# Substitutions in a nanobody against a Veillonella OmpH-like protein

The target is an outer membrane protein, OmpH-like domain protein, from unclassified Veillonella.

Target sequence: MKSMWKRMATGAMMVCALGLVAGCGSSEKVGVVNTEKLVQESQKAKDINKEMEAKQKEVTDRLAQVQGTQTEEQFQQTQLNAQQELQIYGQAKGKEFKAYVESNIQAVAKEKELTVVANDQAIVSGGIDITEDVLKKMNESASSGETSK

Starting nanobody, numbered sequentially like the target: QVQLVESGGGSVQAGGSLRLSCAASGSISSNYAMAWFRQAPGKGREGVAVIGSKPYYADAVKGRFTISQDNAKNTLYLQMNSLKPEDTAMYYCAAAESLGLGGNVLLQFFYAYWGQGTQVTVSS

The predicted pose of the binder on its target:
């Protein structure tokens, strides 16, 4: 009875004692971001898309160089390998972009002293909208040929 | 692993209609964003439509093309009306796992899975 009752009571007290009822809310600053807008309006995303186009051209040119030297069966296999190469390249660029977006969100969150940032699709109401601040920071970083290191 | 197979391409005169289908197999689920891309000869691959959280279209096809999905059949559709010669291209189906970045993106690097394409030719 002692140990089982203590654990049940402790669990309930910890939940209540954490102040989840009333309101620690004014000390927590929650940011909200529209990540879809960041992706669509990002100069970095446009630059990556140009890199994808260049990679596709490089692969296509290599296929053209070997087409006349291979059987149909060999060339079909070469085409499948080329498609896999493009998929791997694209996945790496997707991860690069995600890291870029997250880094800029974290930078703005630090500047505004935010405790957490959530996607606007995860928040019904409230929060500090930082979408334009993040987009501005992202576009400053991507568009500058600046020499800052 | 996700496999995508396009069908429904063909030749049509300007002003005509075609309906493209993309059959998905493997572990495709409601957590995937799905899109149509196209590539004309000598040009880069460009986004046409995506169905993410809601349909989104490239300006060049808005009002003429409709993207839709039949989850029971694991199939993505592109209804193409009022076709123009400039719509001539290889059309590709693409899918992306949710990465938390939003689903309504018409940029090819966002998509990890691609079909082999289906040719659409629009003659004047």
């Amino acid at each position: 009875m002692k140990s089982m009752w203590k654990r049940m009571a402790t669990g309930a007290m910890m939940v209540c004692a954490l102040g989840l009822v009333a309101g620690c809310g004014s000390s927590e600053k929650v940011g909200v971001v529209n990540t879809e807008k960041l992706v669509q309006e990002s100069q970095k995303a446009k630059d990556i898309n140009k890199e994808m186009e260049a990679k596709q051209k490089e692969v296509t040119d290599r296929l053209a160089q070997v087409q006349g030297t291979q059987t149909e069966e060999q060339f079909q296999q070469t085409q499948l390998n080329a498609q896999q190469e493009l998929q791997i390249y694209g996945q790496a660029k997707g991860k690069e972009f995600k890291a870029y977006v997250e880094s800029n969100i974290q930078a703005v969150a630090k500047e505004k002293e935010l405790t957490v940032v959530a996607n606007d699709q995860a928040i019904v109401s409230g929060g500090i909208d930082i979408t334009e601040d993040v987009l501005k920071k992202m576009n400053e970083s991507a568009s500058s040929g600046e020499t800052s290191k | 692993q996700v496999q995508l197979v396009e069908s429904g391409g063909g030749s049509v005169q300007a002003g005509g209609s075609l309906r493209l289908s993309c059959a998905a197999s493997g572990s495709i689920s409601s957590n995937y964003a799905m899109a149509w891309f196209r590539q004309a000869p000598g040009k880069g691959r460009e986004g046409v439509a995506v169905i993410g959280s809601k349909p989104y279209y490239a300006d060049a096809v808005k009002g003429r093309f409709t993207i839709s999905q039949d989850n029971a059949k694991n199939t993505l559709y592109l209804q193409m009306n009022s076709l123009k010669p400039e719509d001539t291209a290889m059309y590709y189906c693409a899918a992306a796992e949710s990465l938390g970045l939003g689903g309504n993106v018409l940029l090819q690097f966002f998509y990890a899975y691609w079909g082999q394409g289906t040719q659409v030719t629009v003659s004047s």

All structures and binding outcomes here are computational predictions, not measurements.

## S53E and Y56I

S53E with Y56I is likely neutral for binding relative to the running best, the starting nanobody. These CDR2 substitutions add a negative charge and remove an aromatic ring. Neither design docks convincingly, and the starting sequence stays.

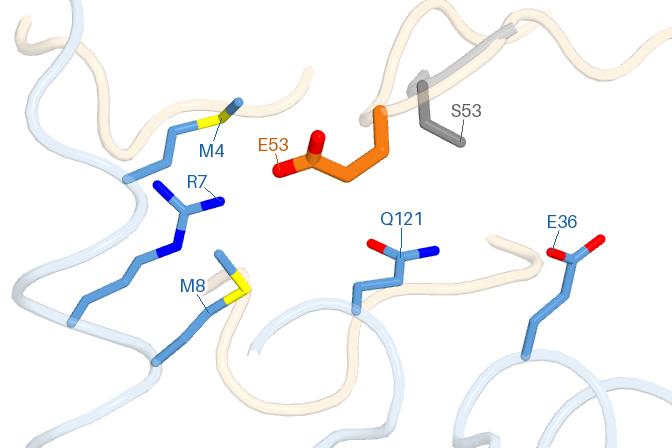
S53E near target E36 and Q121, with the old side chain gray, the new one orange and target residues blue. Only one of the repeated predictions is pictured each time, with dashes for its possible hydrogen bonds; a bond that most other predictions lack is treated as absent in the text.

## G102Y, V105D and Q108K

Predicted affinity following G102Y, V105D and Q108K turns out lower. CDR3 gains a bulky ring and two charges, but no reliable binding mode emerges to explain the decline.

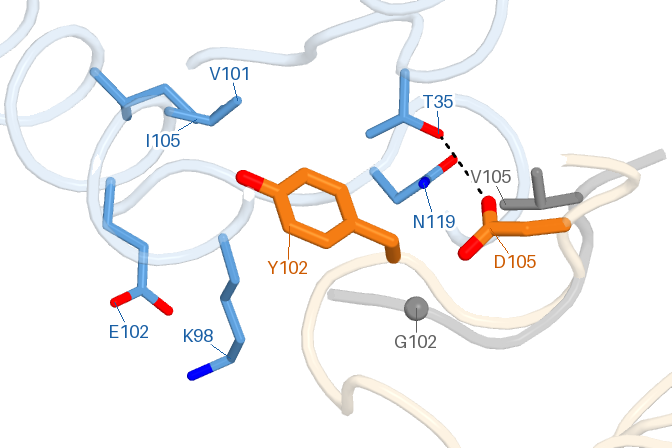
G102Y and V105D near target T35, K98 and V101, with the old binder overlaid on the new pose.

## L101K and F109L

For L101K with F109L, the prediction is unfavorable. One hydrophobic CDR3 side chain becomes charged and another shrinks. Either could cost nonpolar contact, though the placement is too uncertain to tell.

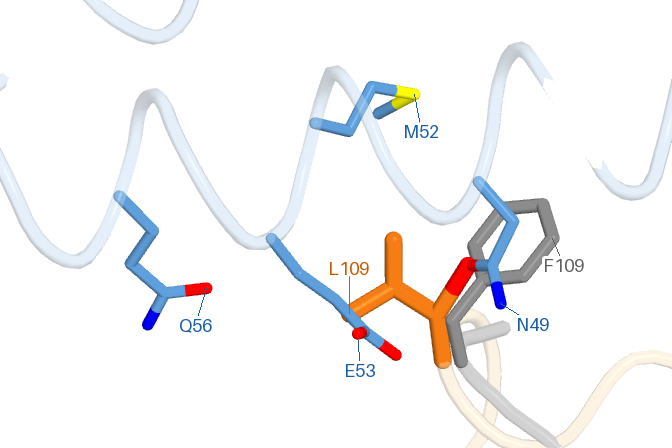
F109L near target N49 and M52, with the old binder overlaid on the new pose.

## L101E, Q108N and F109Y

The variant carrying L101E, Q108N and F109Y behaves as a compromised binder in the model. These substitutions add an acid, shorten an amide side chain and give the ring a hydroxyl. The more polar loop still finds no dependable position.

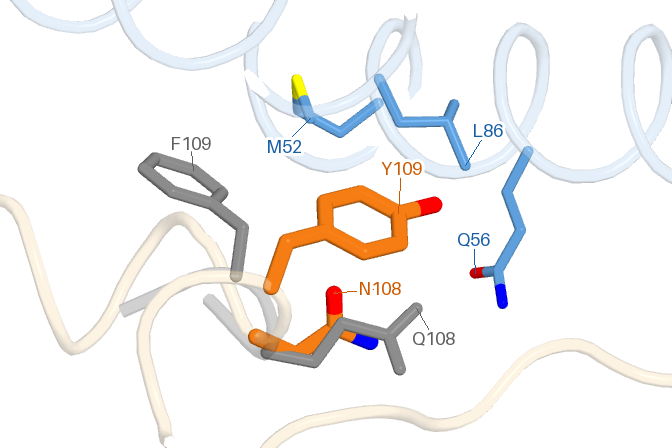
F109Y and Q108N near target M52, Q56 and L86, with the old binder overlaid on the new pose.

## L101P

Introduced into this binder, L101P is a predicted setback. Proline restricts the backbone and removes leucine's branched side chain. With docking unresolved, either could be responsible.

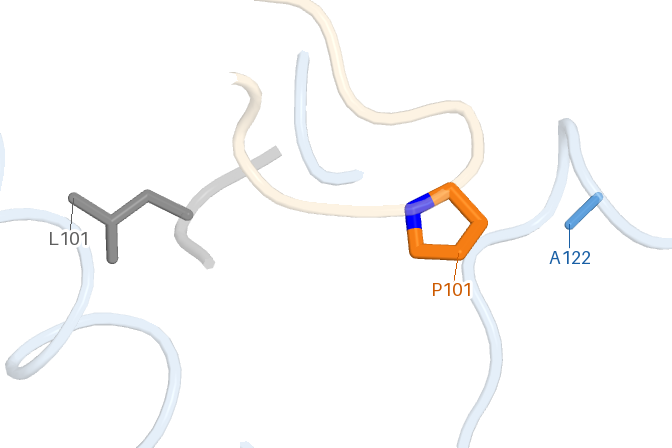
L101P near target A122, with the old binder overlaid on the new pose.

## L101V and F109L

L101V with F109L is likely detrimental to binding. Both positions stay hydrophobic but become smaller, hinting that nonpolar character alone is insufficient. No trustworthy contacts are available to check this.

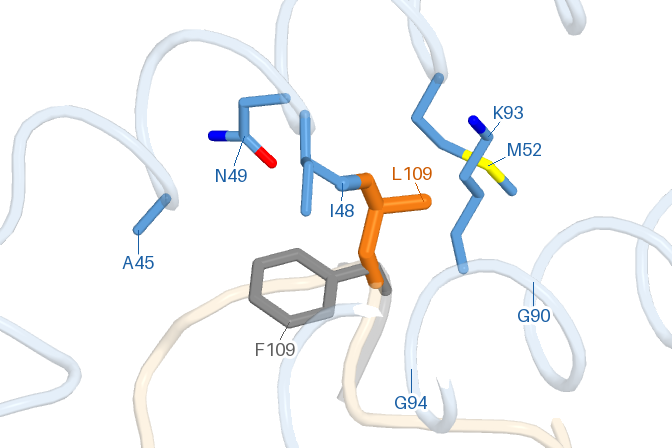
F109L near target A45, I48 and M52.

## L99A, L101D and L107I

Computed affinity following L99A, L101D and L107I is lower. Three CDR3 leucines are respectively trimmed, made acidic and rebranched. The binding site remains uncertain, and their effects cannot be separated.

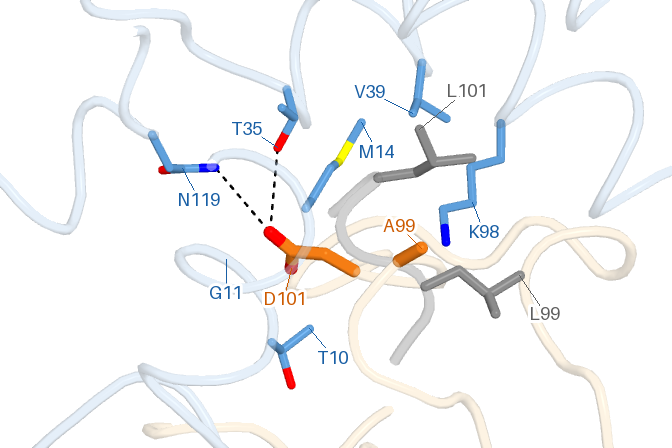
L101D and L99A near target T35, V39 and K98.

## Y56R, L101V and F109D

Together, Y56R, L101V and F109D are predicted to be unfavorable. Charges replace aromatic rings in CDR2 and CDR3, again without a credible complex. Every variant altering binder L101 so far has fared worse, although only proline was tested alone.

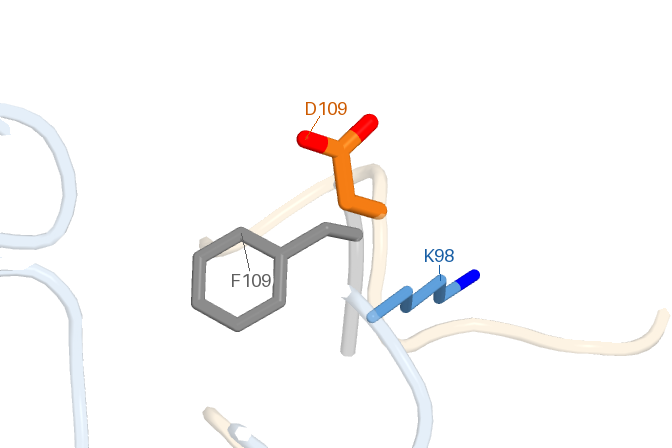
F109D near target K98, with the old binder overlaid on the new pose.

## Q108T

Variant Q108T is modelled as roughly equivalent to the running best. A shorter polar side chain seems tolerated here, but leaves the docking unsettled. The starting sequence remains the running best.

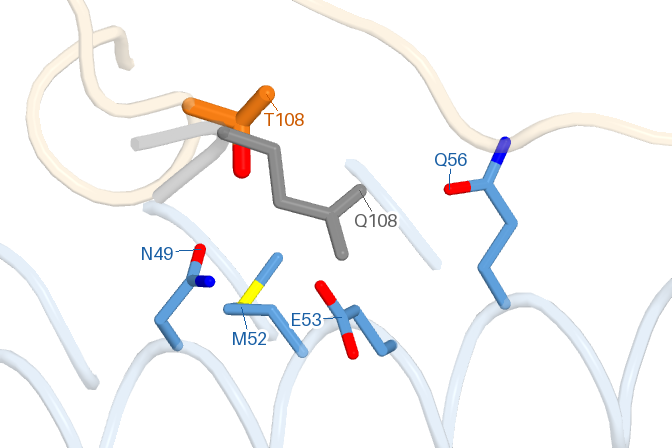
Q108T near target N49, M52 and Q56.

## G100Y and F109W

Introduced together, G100Y and F109W are a predicted improvement for binding, and the nanobody now adopts a well-defined pose. Binder Y100 rests against target K98, whose long aliphatic stem suits an aromatic ring. Binder W109 lies against the target's helical residues A45, I48, M52, G90 and F97, and hydrogen-bonds to N49.

Tryptophan plausibly fits because it combines a broad nonpolar face with a ring NH donor, which leucine, tyrosine and aspartate do not. Neither substitution is tested alone, so the credit belongs to the pair. This variant becomes the running best.

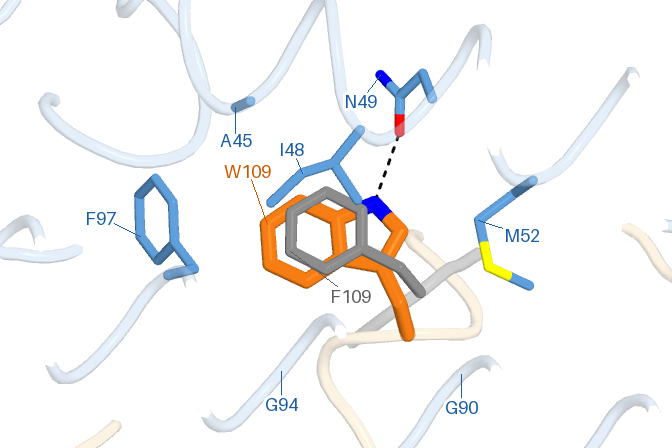
F109W among target A45, I48, N49, M52, G90 and F97.

## Y100R, L101Y and G102L

Relative to the new running best, Y100R with L101Y and G102L is likely detrimental to binding. The pose shifts, and binder R100 trades tyrosine's contact with target K98 for a backbone hydrogen bond to N119. Where their predecessors only grazed the target, binder Y101 meets target E102, I105 and V117, while binder L102 meets target T35, K98 and V101.

Binder W109 also gains target G94, but binder N104 loses its hydrogen bond to target E36, and binder F110 leaves target V39. The new packing apparently fails to repay what the shift disrupts.

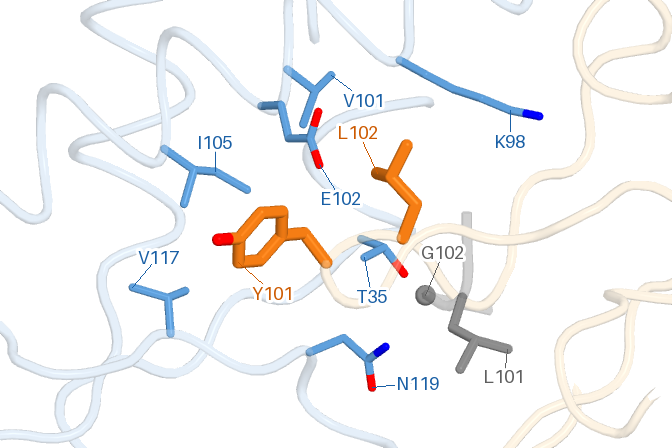
L101Y and G102L near target T35, K98, V101 and I105, with the old binder overlaid on the new pose.

## G103K

Predicted affinity following G103K turns out lower. The glycine brushes target E36, so a salt bridge might seem within reach, yet the lysine makes no lasting target contact.

Binder N104 loses its hydrogen bond and packing with target E36, moving against Q40, and binder V105 leaves target V39. Framework Q39 of the binder gains target Q83. A long side chain here may disturb the loop while contributing nothing itself.

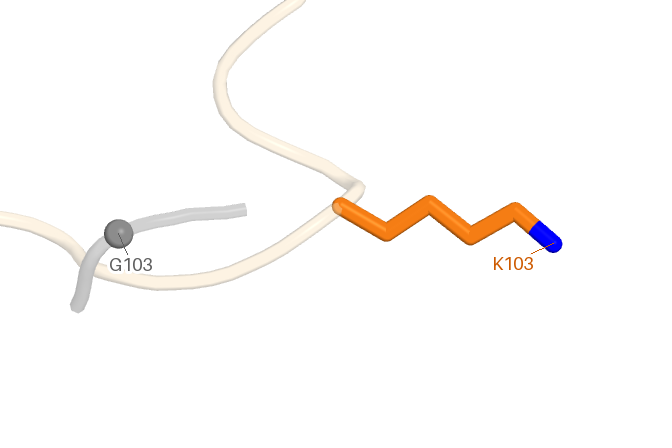
G103K, with the old binder overlaid on the new pose and no target residue close enough to show.

## L101F and G102V

The prediction for L101F with G102V is strongly unfavorable, and the defined pose is lost. Binder L101 only skims target N119 and Q121, and binder G102 skims target E36, so little direct contact is at stake. These positions may instead shape the loop, which extra bulk or the loss of glycine's flexibility could upset.

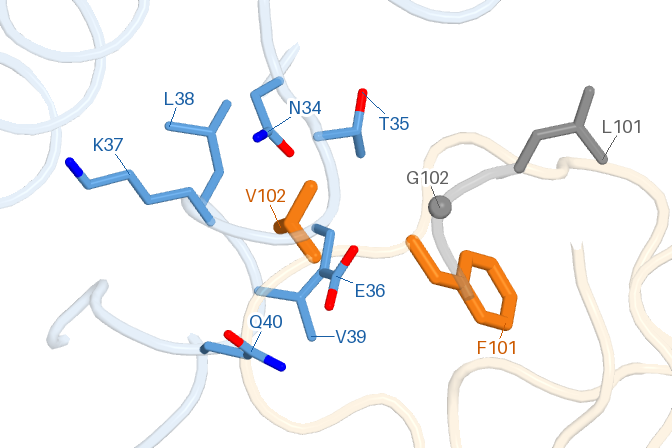
G102V and L101F near target T35, E36 and V39, with the variant overlaid on the earlier pose.

## Y100F, N104R and Y111R

The variant with Y100F, N104R and Y111R behaves as a severely compromised binder in the model, no longer docking reliably. In the running best, binder Y100 leans on target K98, binder N104 hydrogen-bonds to target E36 and Q40, and binder Y111 lightly touches target Q91.

The two long, charged arginines may disrupt this arrangement, but the missing tyrosine hydroxyl could also matter.

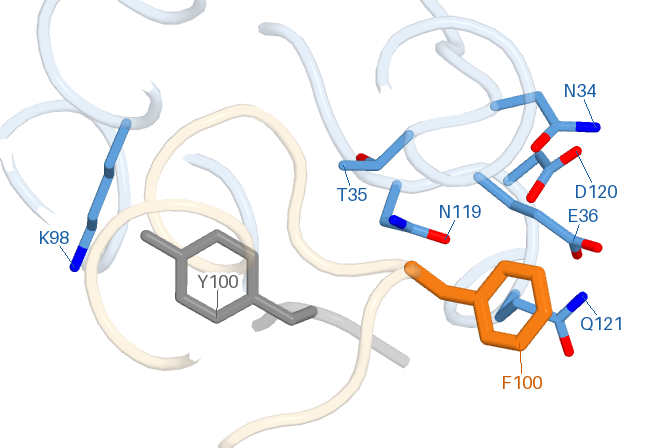
Y100F near target T35, E36 and K98, with the variant overlaid on the earlier pose.

## S53D

Introduced into this binder, S53D is predicted to be about neutral. Serine's faint contact with target Q121 becomes a hydrogen bond, but the aspartate also sits near the negatively charged target E36. Attraction and repulsion may cancel, and the substitution is not kept.

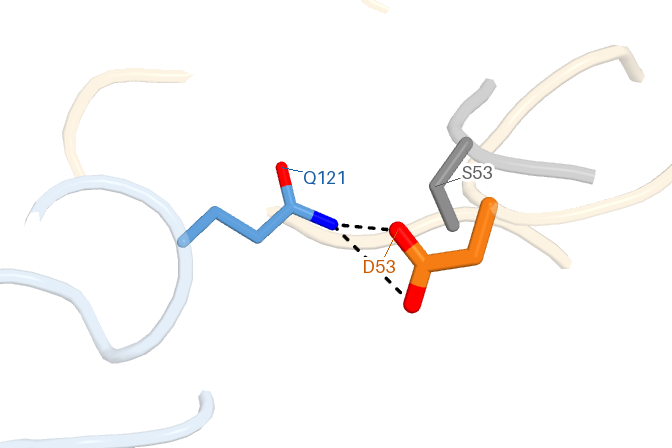
S53D beside target Q121.

## G103S

G103S is likely highly beneficial for binding. Serine fits against target E36, which glycine only brushed. Elsewhere, binder Q39 and E97 gain packing with target Q83 and K98 respectively, and binder R45 hydrogen-bonds to target Q87. Hydrogen bonds from binder N104 to target E36 and from the binder's A112 backbone to target Q91 are lost.

G103K also breaks that N104 bond and gains the Q83 contact, so neither change explains the opposite outcomes. More plausibly, a small side chain fits and steadies this part of the loop where a long one cannot. G103S joins the running best.

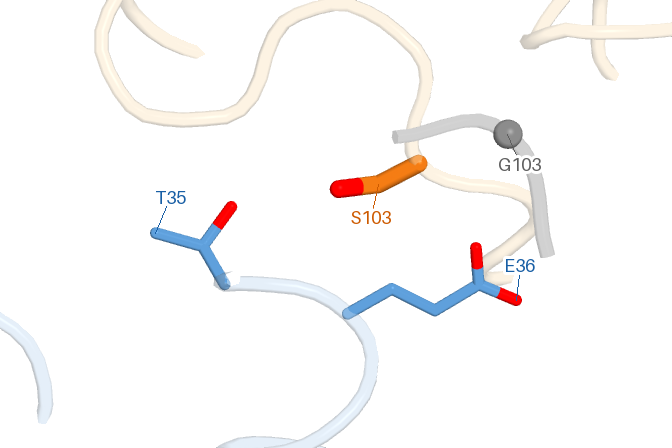
G103S beside target T35 and E36.

## F110L, Y111M and A112D

Computed affinity following F110L, Y111M and A112D turns out higher. Binder L110 keeps phenylalanine's contact with target V39 but loses a backbone hydrogen bond to K98. Binder position 111 stays peripheral, grazing target Q91 instead of K98. Binder D112 turns alanine's glancing contacts into a salt bridge with target K98 and a backbone hydrogen bond to Q91.

Binder Y100 now also reaches target V39 and F97, and binder Y92 hydrogen-bonds to target Q83. Meanwhile, binder E97 gives up its packing and salt bridge with target K98, and binder L99 loses a backbone hydrogen bond to target N119. The lysine thus changes acidic partners, so the gain may reflect the wider rearrangement. All three substitutions are kept, with none individually credited.

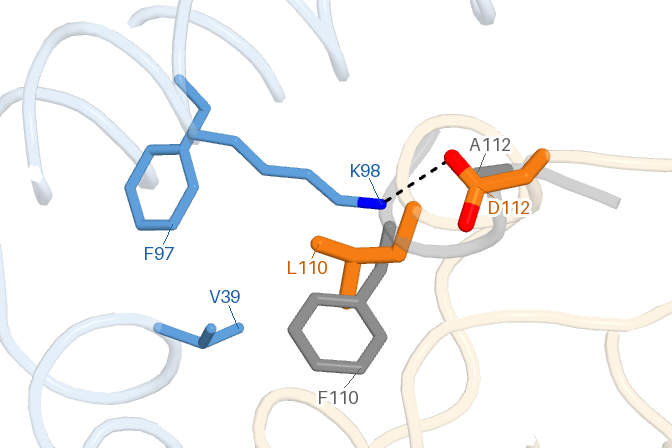
F110L and A112D near target V39, F97 and K98.

## The resulting nanobody

The best design overall carries G100Y, G103S, F109W, F110L, Y111M and A112D. It has a confidently modelled interface and is predicted to bind far better than the starting nanobody.

Final sequence: QVQLVESGGGSVQAGGSLRLSCAASGSISSNYAMAWFRQAPGKGREGVAVIGSKPYYADAVKGRFTISQDNAKNTLYLQMNSLKPEDTAMYYCAAAESLYLGSNVLLQWLMDYWGQGTQVTVSS

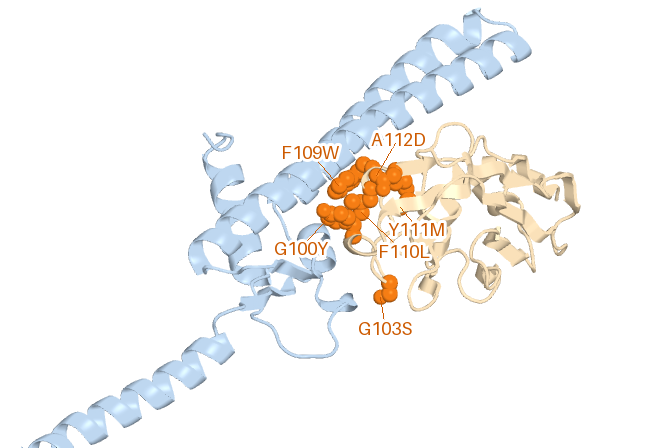
The final complex, with the target pale blue, the binder pale orange and side chains differing from the start as orange spheres.

## What this target wants

The predictions favor a CDR3 that lays aromatic side chains against the target's helices. Binder W109 covers the largely nonpolar patch around target A45, I48, M52 and F97 while hydrogen-bonding to N49. Binder Y100 spans target T35, V39, F97 and K98, supported by the binder's leucines 99 and 110.

Around this core, the models favor a small serine at binder 103, an asparagine at 104 bonding to target Q40, and an acid at 112 paired with target K98. Binder framework residues Q39, R45, Y92 and W114 extend the interface across target Q83, Q87 and Q91.

The predictions disfavor lysine at binder 103 and proline at 101. More tentatively, since the evidence comes from combined substitutions, they argue against other replacements of L101, bulk at G102, arginine at 100, 104 or 111, and a smaller or acidic side chain at 109.